Biochemist: The target is a NIPSNAP domain-containing protein from Actinomycetota, possibly just one domain of it: MLEMGFFRVREAKVDDLRSWMKEIEDREGEVLETFRNEGTRHERAFLLEGSDGPVLVYVMEVDDPEKARRAYADSKLPIDAEHRRVMGEVLVGGAEAEELLNISARRER

The starting nanobody, numbered sequentially like the target, is: QVQLQESGGGLVQPGGSLRLSCAASGSISSFNNMGWYRQAPGKQRELVAAIDISGFADYADSVKGRFTISRDNAKNTVYLQMNSLKPEDTAVYYCTAFEFYWPVQYWGQGTQVTVSS

Predicted starting complex, target first:
Amino acid sequence: MLEMGFFRVREAKVDDLRSWMKEIEDREGEVLETFRNEGTRHERAFLLEGSDGPVLVYVMEVDDPEKARRAYADSKLPIDAEHRRVMGEVLVGGAEAEELLNISARRER
Amino acid sequence: QVQLQESGGGLVQPGGSLRLSCAASGSISSFNNMGWYRQAPGKQRELVAAIDISGFADYADSVKGRFTISRDNAKNTVYLQMNSLKPEDTAVYYCTAFEFYWPVQYWGQGTQVTVSS
């Protein structure tokens, strides 16, 4: 399943966000352990610079969104603990987005 | 499942004050930020204030110095103290909560605030 999030970024923390994303990319082995625990197949993150301030767009492909959320929330892995701390410091709140289309080839068999 | 319940809206004169409350229930232990948005008739919903679990607050420029957001983590409750209210503050005020890593944002049903002489 594809999960998307839209989050307002604190203007003063944009560089902290960029630095963290580079760091986790360099720590791929730890990220892959997180993915195994969550059932995550793919993760992408984008920074949009708009007139209303920066927005983080977060895209995840996961097997089971609720299982993945609980696994992340309960994770004792150092990288996951650091990720929770950094996101709490750089994000302000949700950005409004209207979903216009959602079609998936994955159906229950 | 997370549920958000707002209270404290109403009718007030310009220059007056109101205090909004929002209680969150359900599986919310992983929430790091809560906040308030508002929507006036015919307008897009806009951020008013947000607060993280450590108490760090962000405000829209239009409300800085007049509004104060606070939270009680033991009660999973966020508050918005609104002072020096203006007719331009008239809107439906929505409580929100979200998880940092996971792309889920929850919304309350909204509470009406009307500032009118």

Structural biologist: Every structure and outcome here comes from comparing computed models, not from measurement.

Biochemist: The first step is p.Phe100Trp, in the binder's CDR3. What does it do?

Structural biologist: The starting binder cannot be placed reliably, so Phe100 has no known partners. Predicted binding is essentially unchanged, and the placement stays uncertain. The starting sequence remains the best design so far.

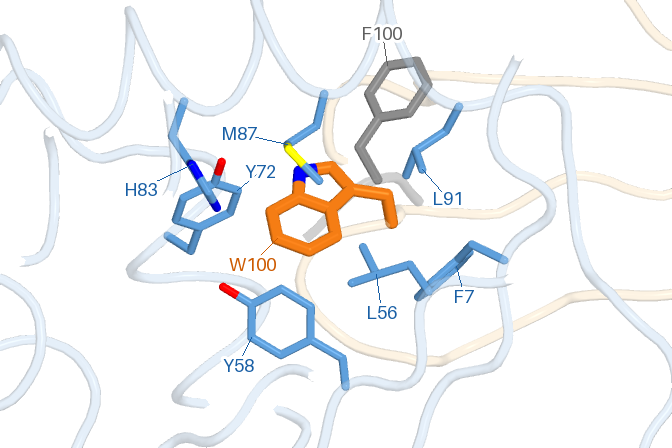
Binder p.Phe100Trp near target Phe7, Tyr72 and Met87, with the old side chain gray, the new orange and target residues blue. Each close-up shows one of several predicted models, with close polar atoms joined by dashes; the discussion ignores those that don't recur across predictions.

Biochemist: And p.Tyr101Thr, next door?

Structural biologist: Tyr101 likewise has no defined contacts. The replacement leaves predicted binding about the same, with the position still unresolved, and is dropped.

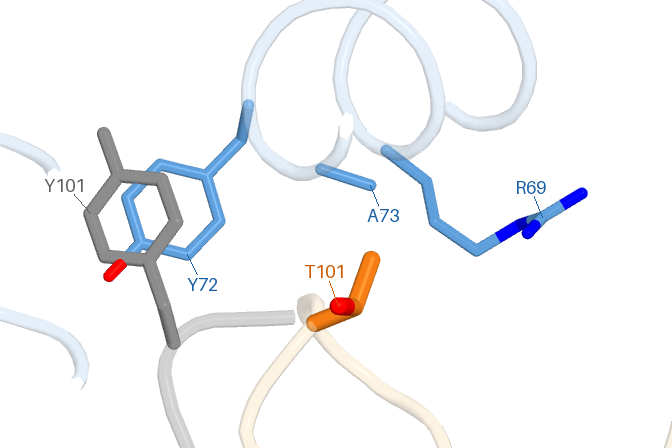
Binder p.Tyr101Thr near target Arg69, Tyr72 and Ala73, with the old binder overlaid on the new pose.

Biochemist: What about p.Phe100Val and p.Tyr101Val together?

Structural biologist: Neither ring has an established partner, and predicted binding hardly moves. The model does set Val100 against target Gly88 and Val101 against target Arg84, but the pair is not kept.

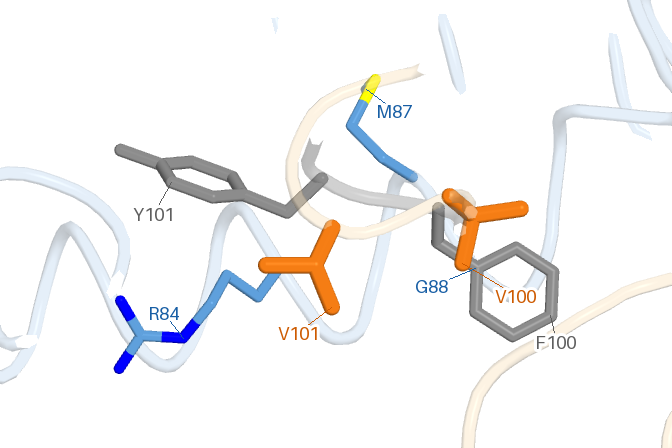
Binder p.Phe100Val and p.Tyr101Val near target Arg84, Met87 and Gly88, with the old binder overlaid on the new pose.

Biochemist: Next come p.Asn33Phe in CDR1 and p.Phe98Arg in CDR3.

Structural biologist: The original contacts are again unknown. This pair is predicted to weaken binding and is discarded. With no trustworthy geometry, the cause stays open.

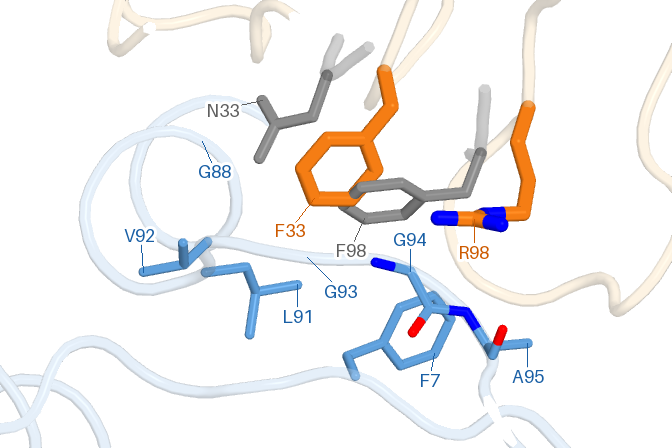
Binder p.Asn33Phe and p.Phe98Arg near target Phe7, Leu91 and Val92.

Biochemist: How about p.Asp52Ala in CDR2 with p.Trp102Ser in CDR3?

Structural biologist: Neither old residue has a settled location. Together the replacements are predicted to strengthen binding, giving a new best design so far. Ala52 lies beside target Glu89, and the backbone of Ser102 hydrogen-bonds to target Arg69. Shedding a charge near Glu89 or a bulky ring may help the binder settle, but their effects cannot be separated.

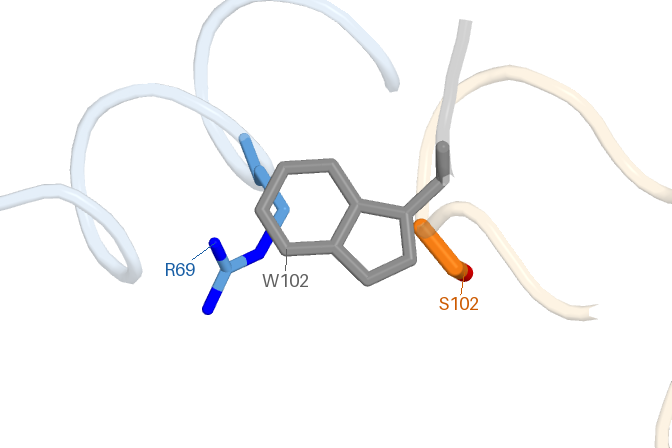
Binder p.Trp102Ser near target Arg69, with the old binder overlaid on the new pose.

Biochemist: What does p.Phe100Trp do in this background?

Structural biologist: Phe100 now nestles among target Phe7, Tyr72, His83, Met87 and Leu91. Tryptophan is predicted to strengthen binding and is carried forward. It contacts Tyr72, Met87 and Leu91, while binder Asn32 gains hydrogen bonds to the backbone of target Gly88 and Leu91. The larger ring probably fills this mostly hydrophobic pocket better.

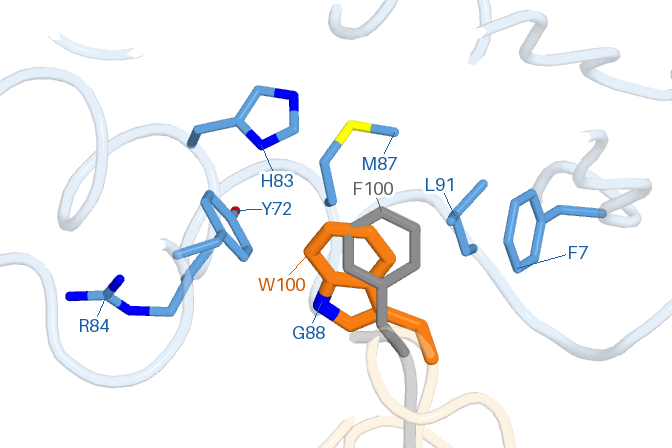
Binder p.Phe100Trp among target Phe7, Tyr72, His83, Met87 and Leu91.

Biochemist: Then p.Ala52Tyr?

Structural biologist: Ala52 only grazes target Arg10 and Glu89. Tyrosine is predicted to weaken binding sharply, so alanine stays. The ring rests on Arg10, and binder Asn33 trades its hydrogen bond to Arg10 for one to the target's Leu91 backbone. Binder Asn32 loses both backbone bonds, while Trp100 gains one to target Tyr72. This reshuffling does not clearly explain so large a loss.

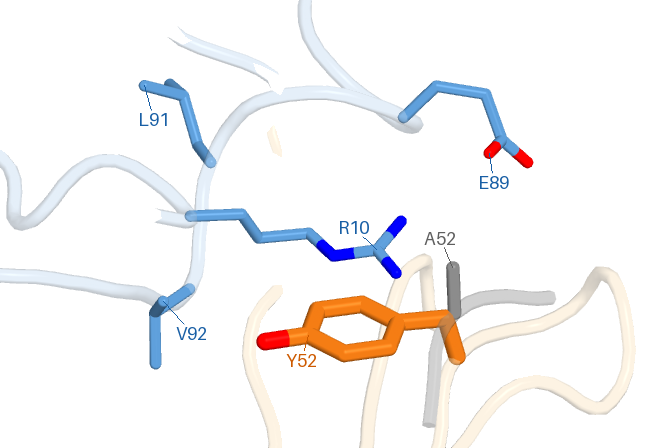
Binder p.Ala52Tyr near target Arg10 and Glu89.

Biochemist: What happens with p.Trp100Val?

Structural biologist: Trp100 sits against target Tyr72, Met87 and Leu91. The prediction is weaker binding, and tryptophan is retained. Valine reaches target Arg84 and Met87 but misses the other two, and binder Asn32 loses its backbone bonds. Valine is hydrophobic, but presumably too short to span the pocket.

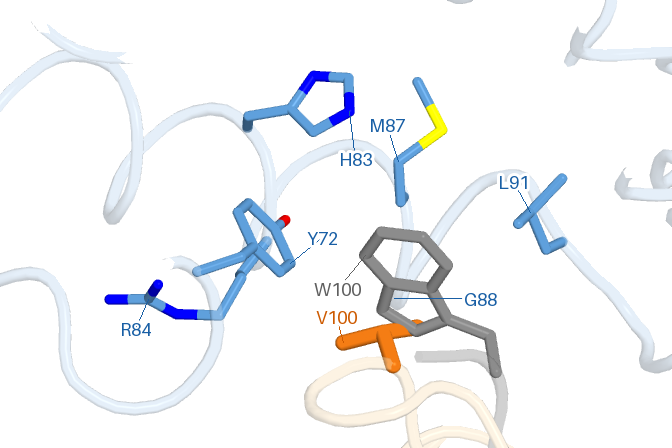
Binder p.Trp100Val near target Tyr72, Arg84, Met87 and Leu91.

Biochemist: And p.Ala50Val in CDR2 with p.Gln105Glu in CDR3?

Structural biologist: Ala50 brushes target Arg10, and Gln105 hydrogen-bonds to the backbone of target Gly94. The pair is predicted to weaken binding greatly and is rejected. The binder can no longer be placed reliably. Glutamate lacks glutamine's hydrogen-bond donor, and valine may crowd its neighbours; either could be responsible.

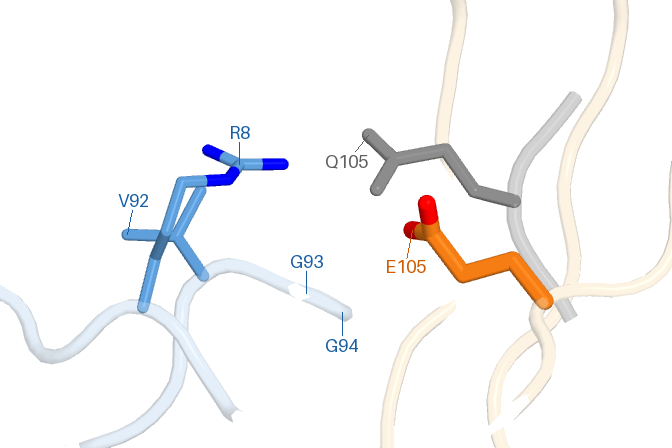
Binder p.Gln105Glu near target Arg8, Gly93 and Gly94.

Biochemist: What of p.Phe98His?

Structural biologist: Phe98 covers target Phe7 and the strand residues Val92, Gly93 and Gly94. Predicted binding weakens drastically, so phenylalanine stays. The docking becomes uncertain too. Glycines leave a flat surface, which likely suits a nonpolar ring better than histidine's smaller, polar one.

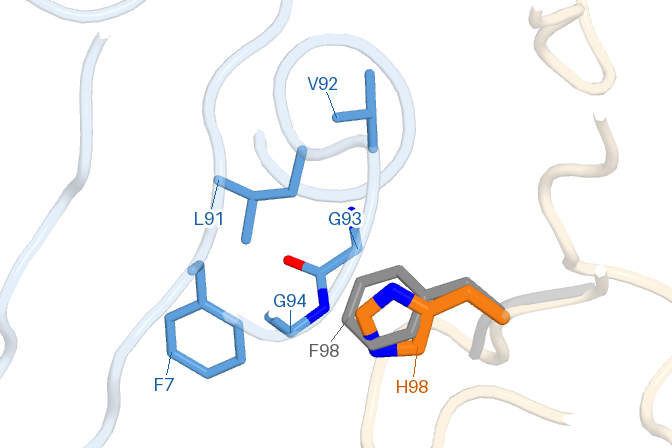
Binder p.Phe98His near target Phe7, Val92, Gly93 and Gly94, with the variant overlaid on the earlier pose.

Biochemist: In CDR1, how does p.Asn32Ser fare?

Structural biologist: Asn32 leans on target Gly88 and hydrogen-bonds to the backbone there and at Leu91. Serine makes no real difference to predicted binding and is not adopted. It touches Gly88 without those bonds, while binder Trp100 gains contacts with target Tyr58 and Tyr72. The Asn32 bonds appear dispensable, or easily compensated.

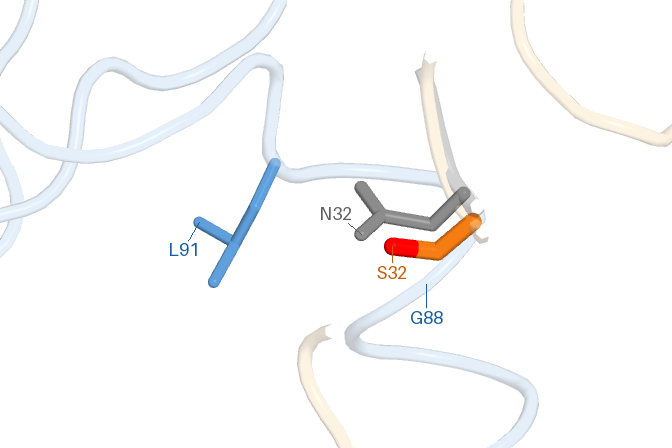
Binder p.Asn32Ser beside target Gly88 and Leu91.

Biochemist: Now p.Phe56Val in CDR2 with p.Ser102Asn.

Structural biologist: Phe56 lies across target Arg10, Ala12 and Lys13, and Ser102 has its backbone bond to target Arg69. These replacements are predicted to weaken binding, and neither is kept. Val56 reaches only Arg10, and Asn102 just skims Arg69. Either loss could account for it.

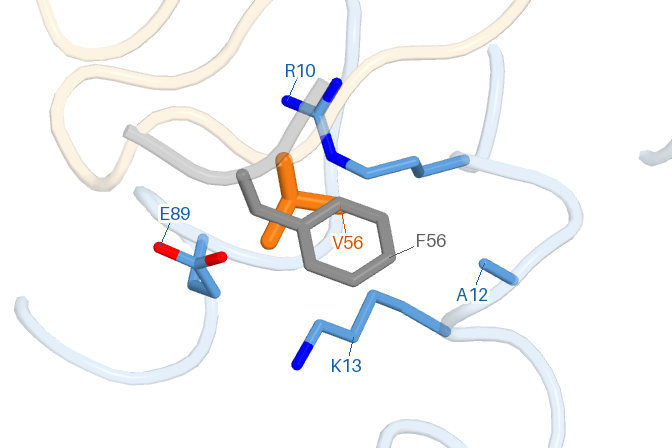
Binder p.Phe56Val near target Arg10, Ala12 and Lys13.

Biochemist: What does p.Tyr101Thr do at this point?

Structural biologist: Tyr101 makes only glancing contact with target Arg69, Tyr72 and Ala73. Threonine is predicted to strengthen binding and joins the best design so far. It tucks against target Tyr72, Ala73 and Arg84. Binder Trp100 adds contact with target Tyr58 and a hydrogen bond to Tyr72, though Asn32 loses its backbone bonds. A compact side chain probably fits closer to these helical residues.

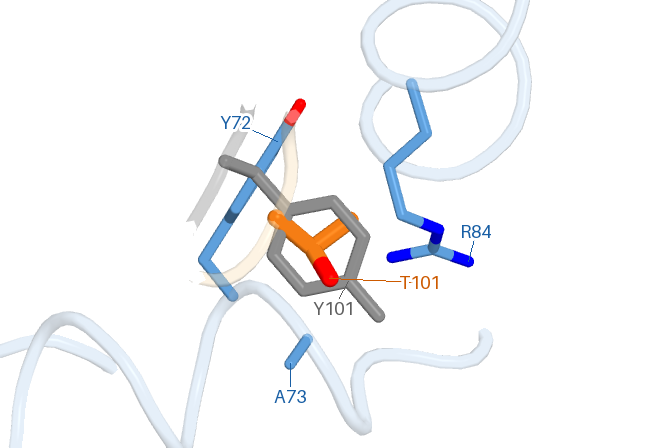
Binder p.Tyr101Thr against target Tyr72, Ala73 and Arg84.

Biochemist: And p.Ala52Tyr combined with p.Phe56Glu?

Structural biologist: Ala52 is at the fringe of target Arg10 and Glu89, and Phe56 spans target Arg10, Ala12 and Lys13. The combination is predicted to strengthen binding, and both carry forward. Tyr52 rests on Arg10, while Glu56 forms salt bridges with Arg10 and Lys13. Binder Asn33 again swaps Arg10 for the target's Leu91 backbone, and framework Leu47 meets target Val92. Charge pairing plausibly helps, but Thr101 has also arrived since tyrosine was tried alone, so the credit is uncertain.

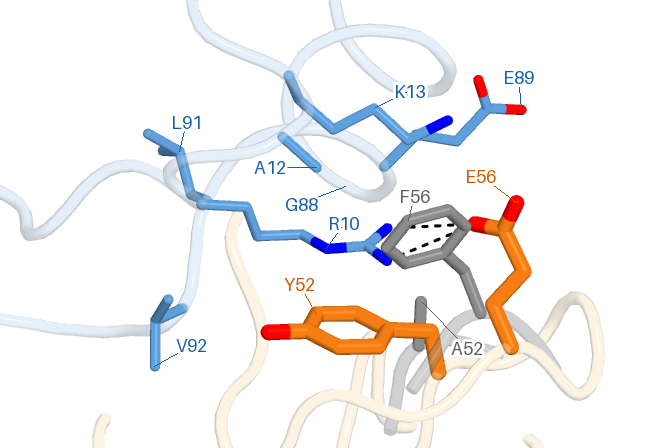
Binder p.Ala52Tyr and p.Phe56Glu near target Arg10, Lys13 and Glu89.

Biochemist: What about p.Tyr52Asp, restoring the original residue?

Structural biologist: Tyr52 lies against target Arg10. Aspartate is predicted to weaken binding severely, so tyrosine remains. Asp52 does form a salt bridge with Arg10, but binder Asn33 loses a hydrogen bond to the target's Val92 backbone, and Thr101 leaves target Tyr72. With binder Glu56 and Asp58 nearby, and target Glu89 too, another acid may concentrate too much negative charge.

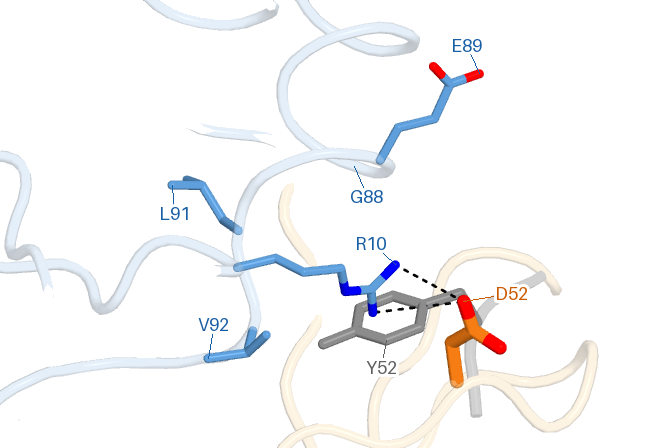
Binder p.Tyr52Asp near target Arg10, Glu89 and Val92.

Biochemist: How does p.Glu56Ile compare?

Structural biologist: Glu56 pairs with target Arg10 and Lys13. Weaker binding is predicted, and glutamate stays. Isoleucine loses both salt bridges and scarcely reaches Arg10, suggesting that the charge pairing contributes.

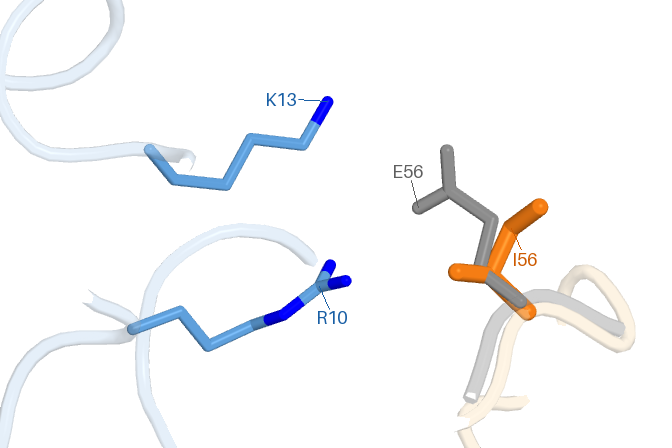
Binder p.Glu56Ile near target Arg10 and Lys13.

Biochemist: And p.Trp100Lys?

Structural biologist: Trp100 is surrounded by target Phe7, Tyr58, His83, Met87 and Leu91, and hydrogen-bonds to Tyr72. Lysine is predicted to weaken binding substantially and is rejected. No reliable placement survives, probably because a slender, charged chain can neither fill this pocket nor tolerate burial in it.

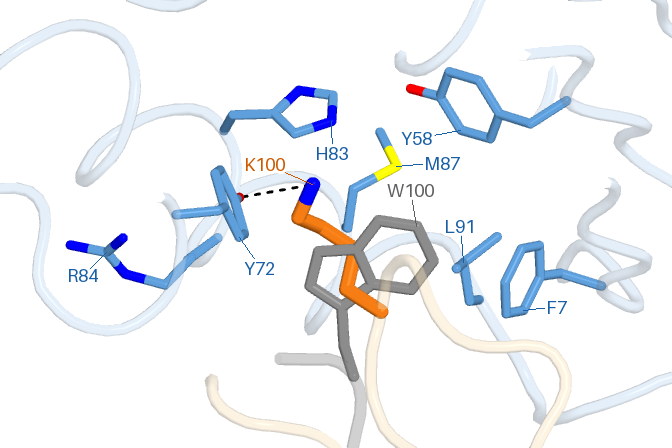
Binder p.Trp100Lys among target Phe7, Tyr58, Tyr72, His83, Met87 and Leu91.

Biochemist: Which design comes out best overall?

Structural biologist: The one carrying p.Asp52Tyr, p.Phe56Glu, p.Phe100Trp, p.Tyr101Thr and p.Trp102Ser. It is predicted to bind far more strongly than the start, with a confidently modelled interface: QVQLQESGGGLVQPGGSLRLSCAASGSISSFNNMGWYRQAPGKQRELVAAIYISGEADYADSVKGRFTISRDNAKNTVYLQMNSLKPEDTAVYYCTAFEWTSPVQYWGQGTQVTVSS

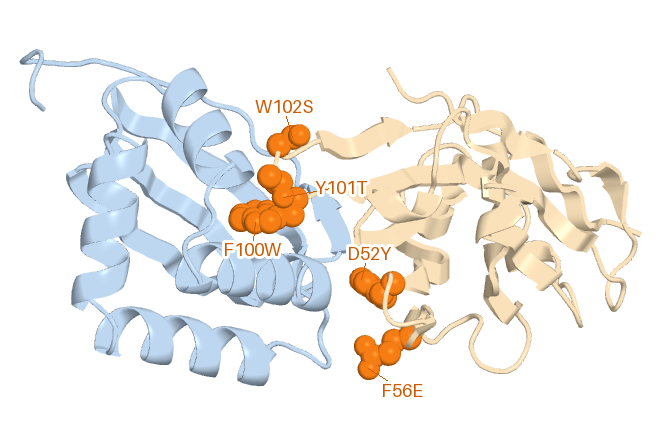
The final complex, with the target pale blue, the binder pale orange and side chains that differ from the start as orange spheres.

Biochemist: So what does this target want from a binder?

Structural biologist: The predictions favor two aromatic anchors in CDR3: tryptophan at 100, in the pocket lined by target Phe7, Tyr58, Tyr72, His83, Met87 and Leu91, and phenylalanine at 98, over target Phe7 and Leu91 to Gly93. Beside them they favor compact threonine at 101, and serine at 102, though that was never tested alone. Binder Asn33 and Gln105 supply hydrogen bonds to the target backbone between Leu91 and Gly94.

At target Arg10 and Lys13, the models favor glutamate at binder position 56, alongside Asp58, with tyrosine at 52 only in that later background. They disfavor a small or charged residue at 100, histidine at 98, isoleucine at 56 and another acid at 52, even one that makes a salt bridge. Context matters too: Trp100 and Thr101 show their predicted benefit only once the binder has a settled position.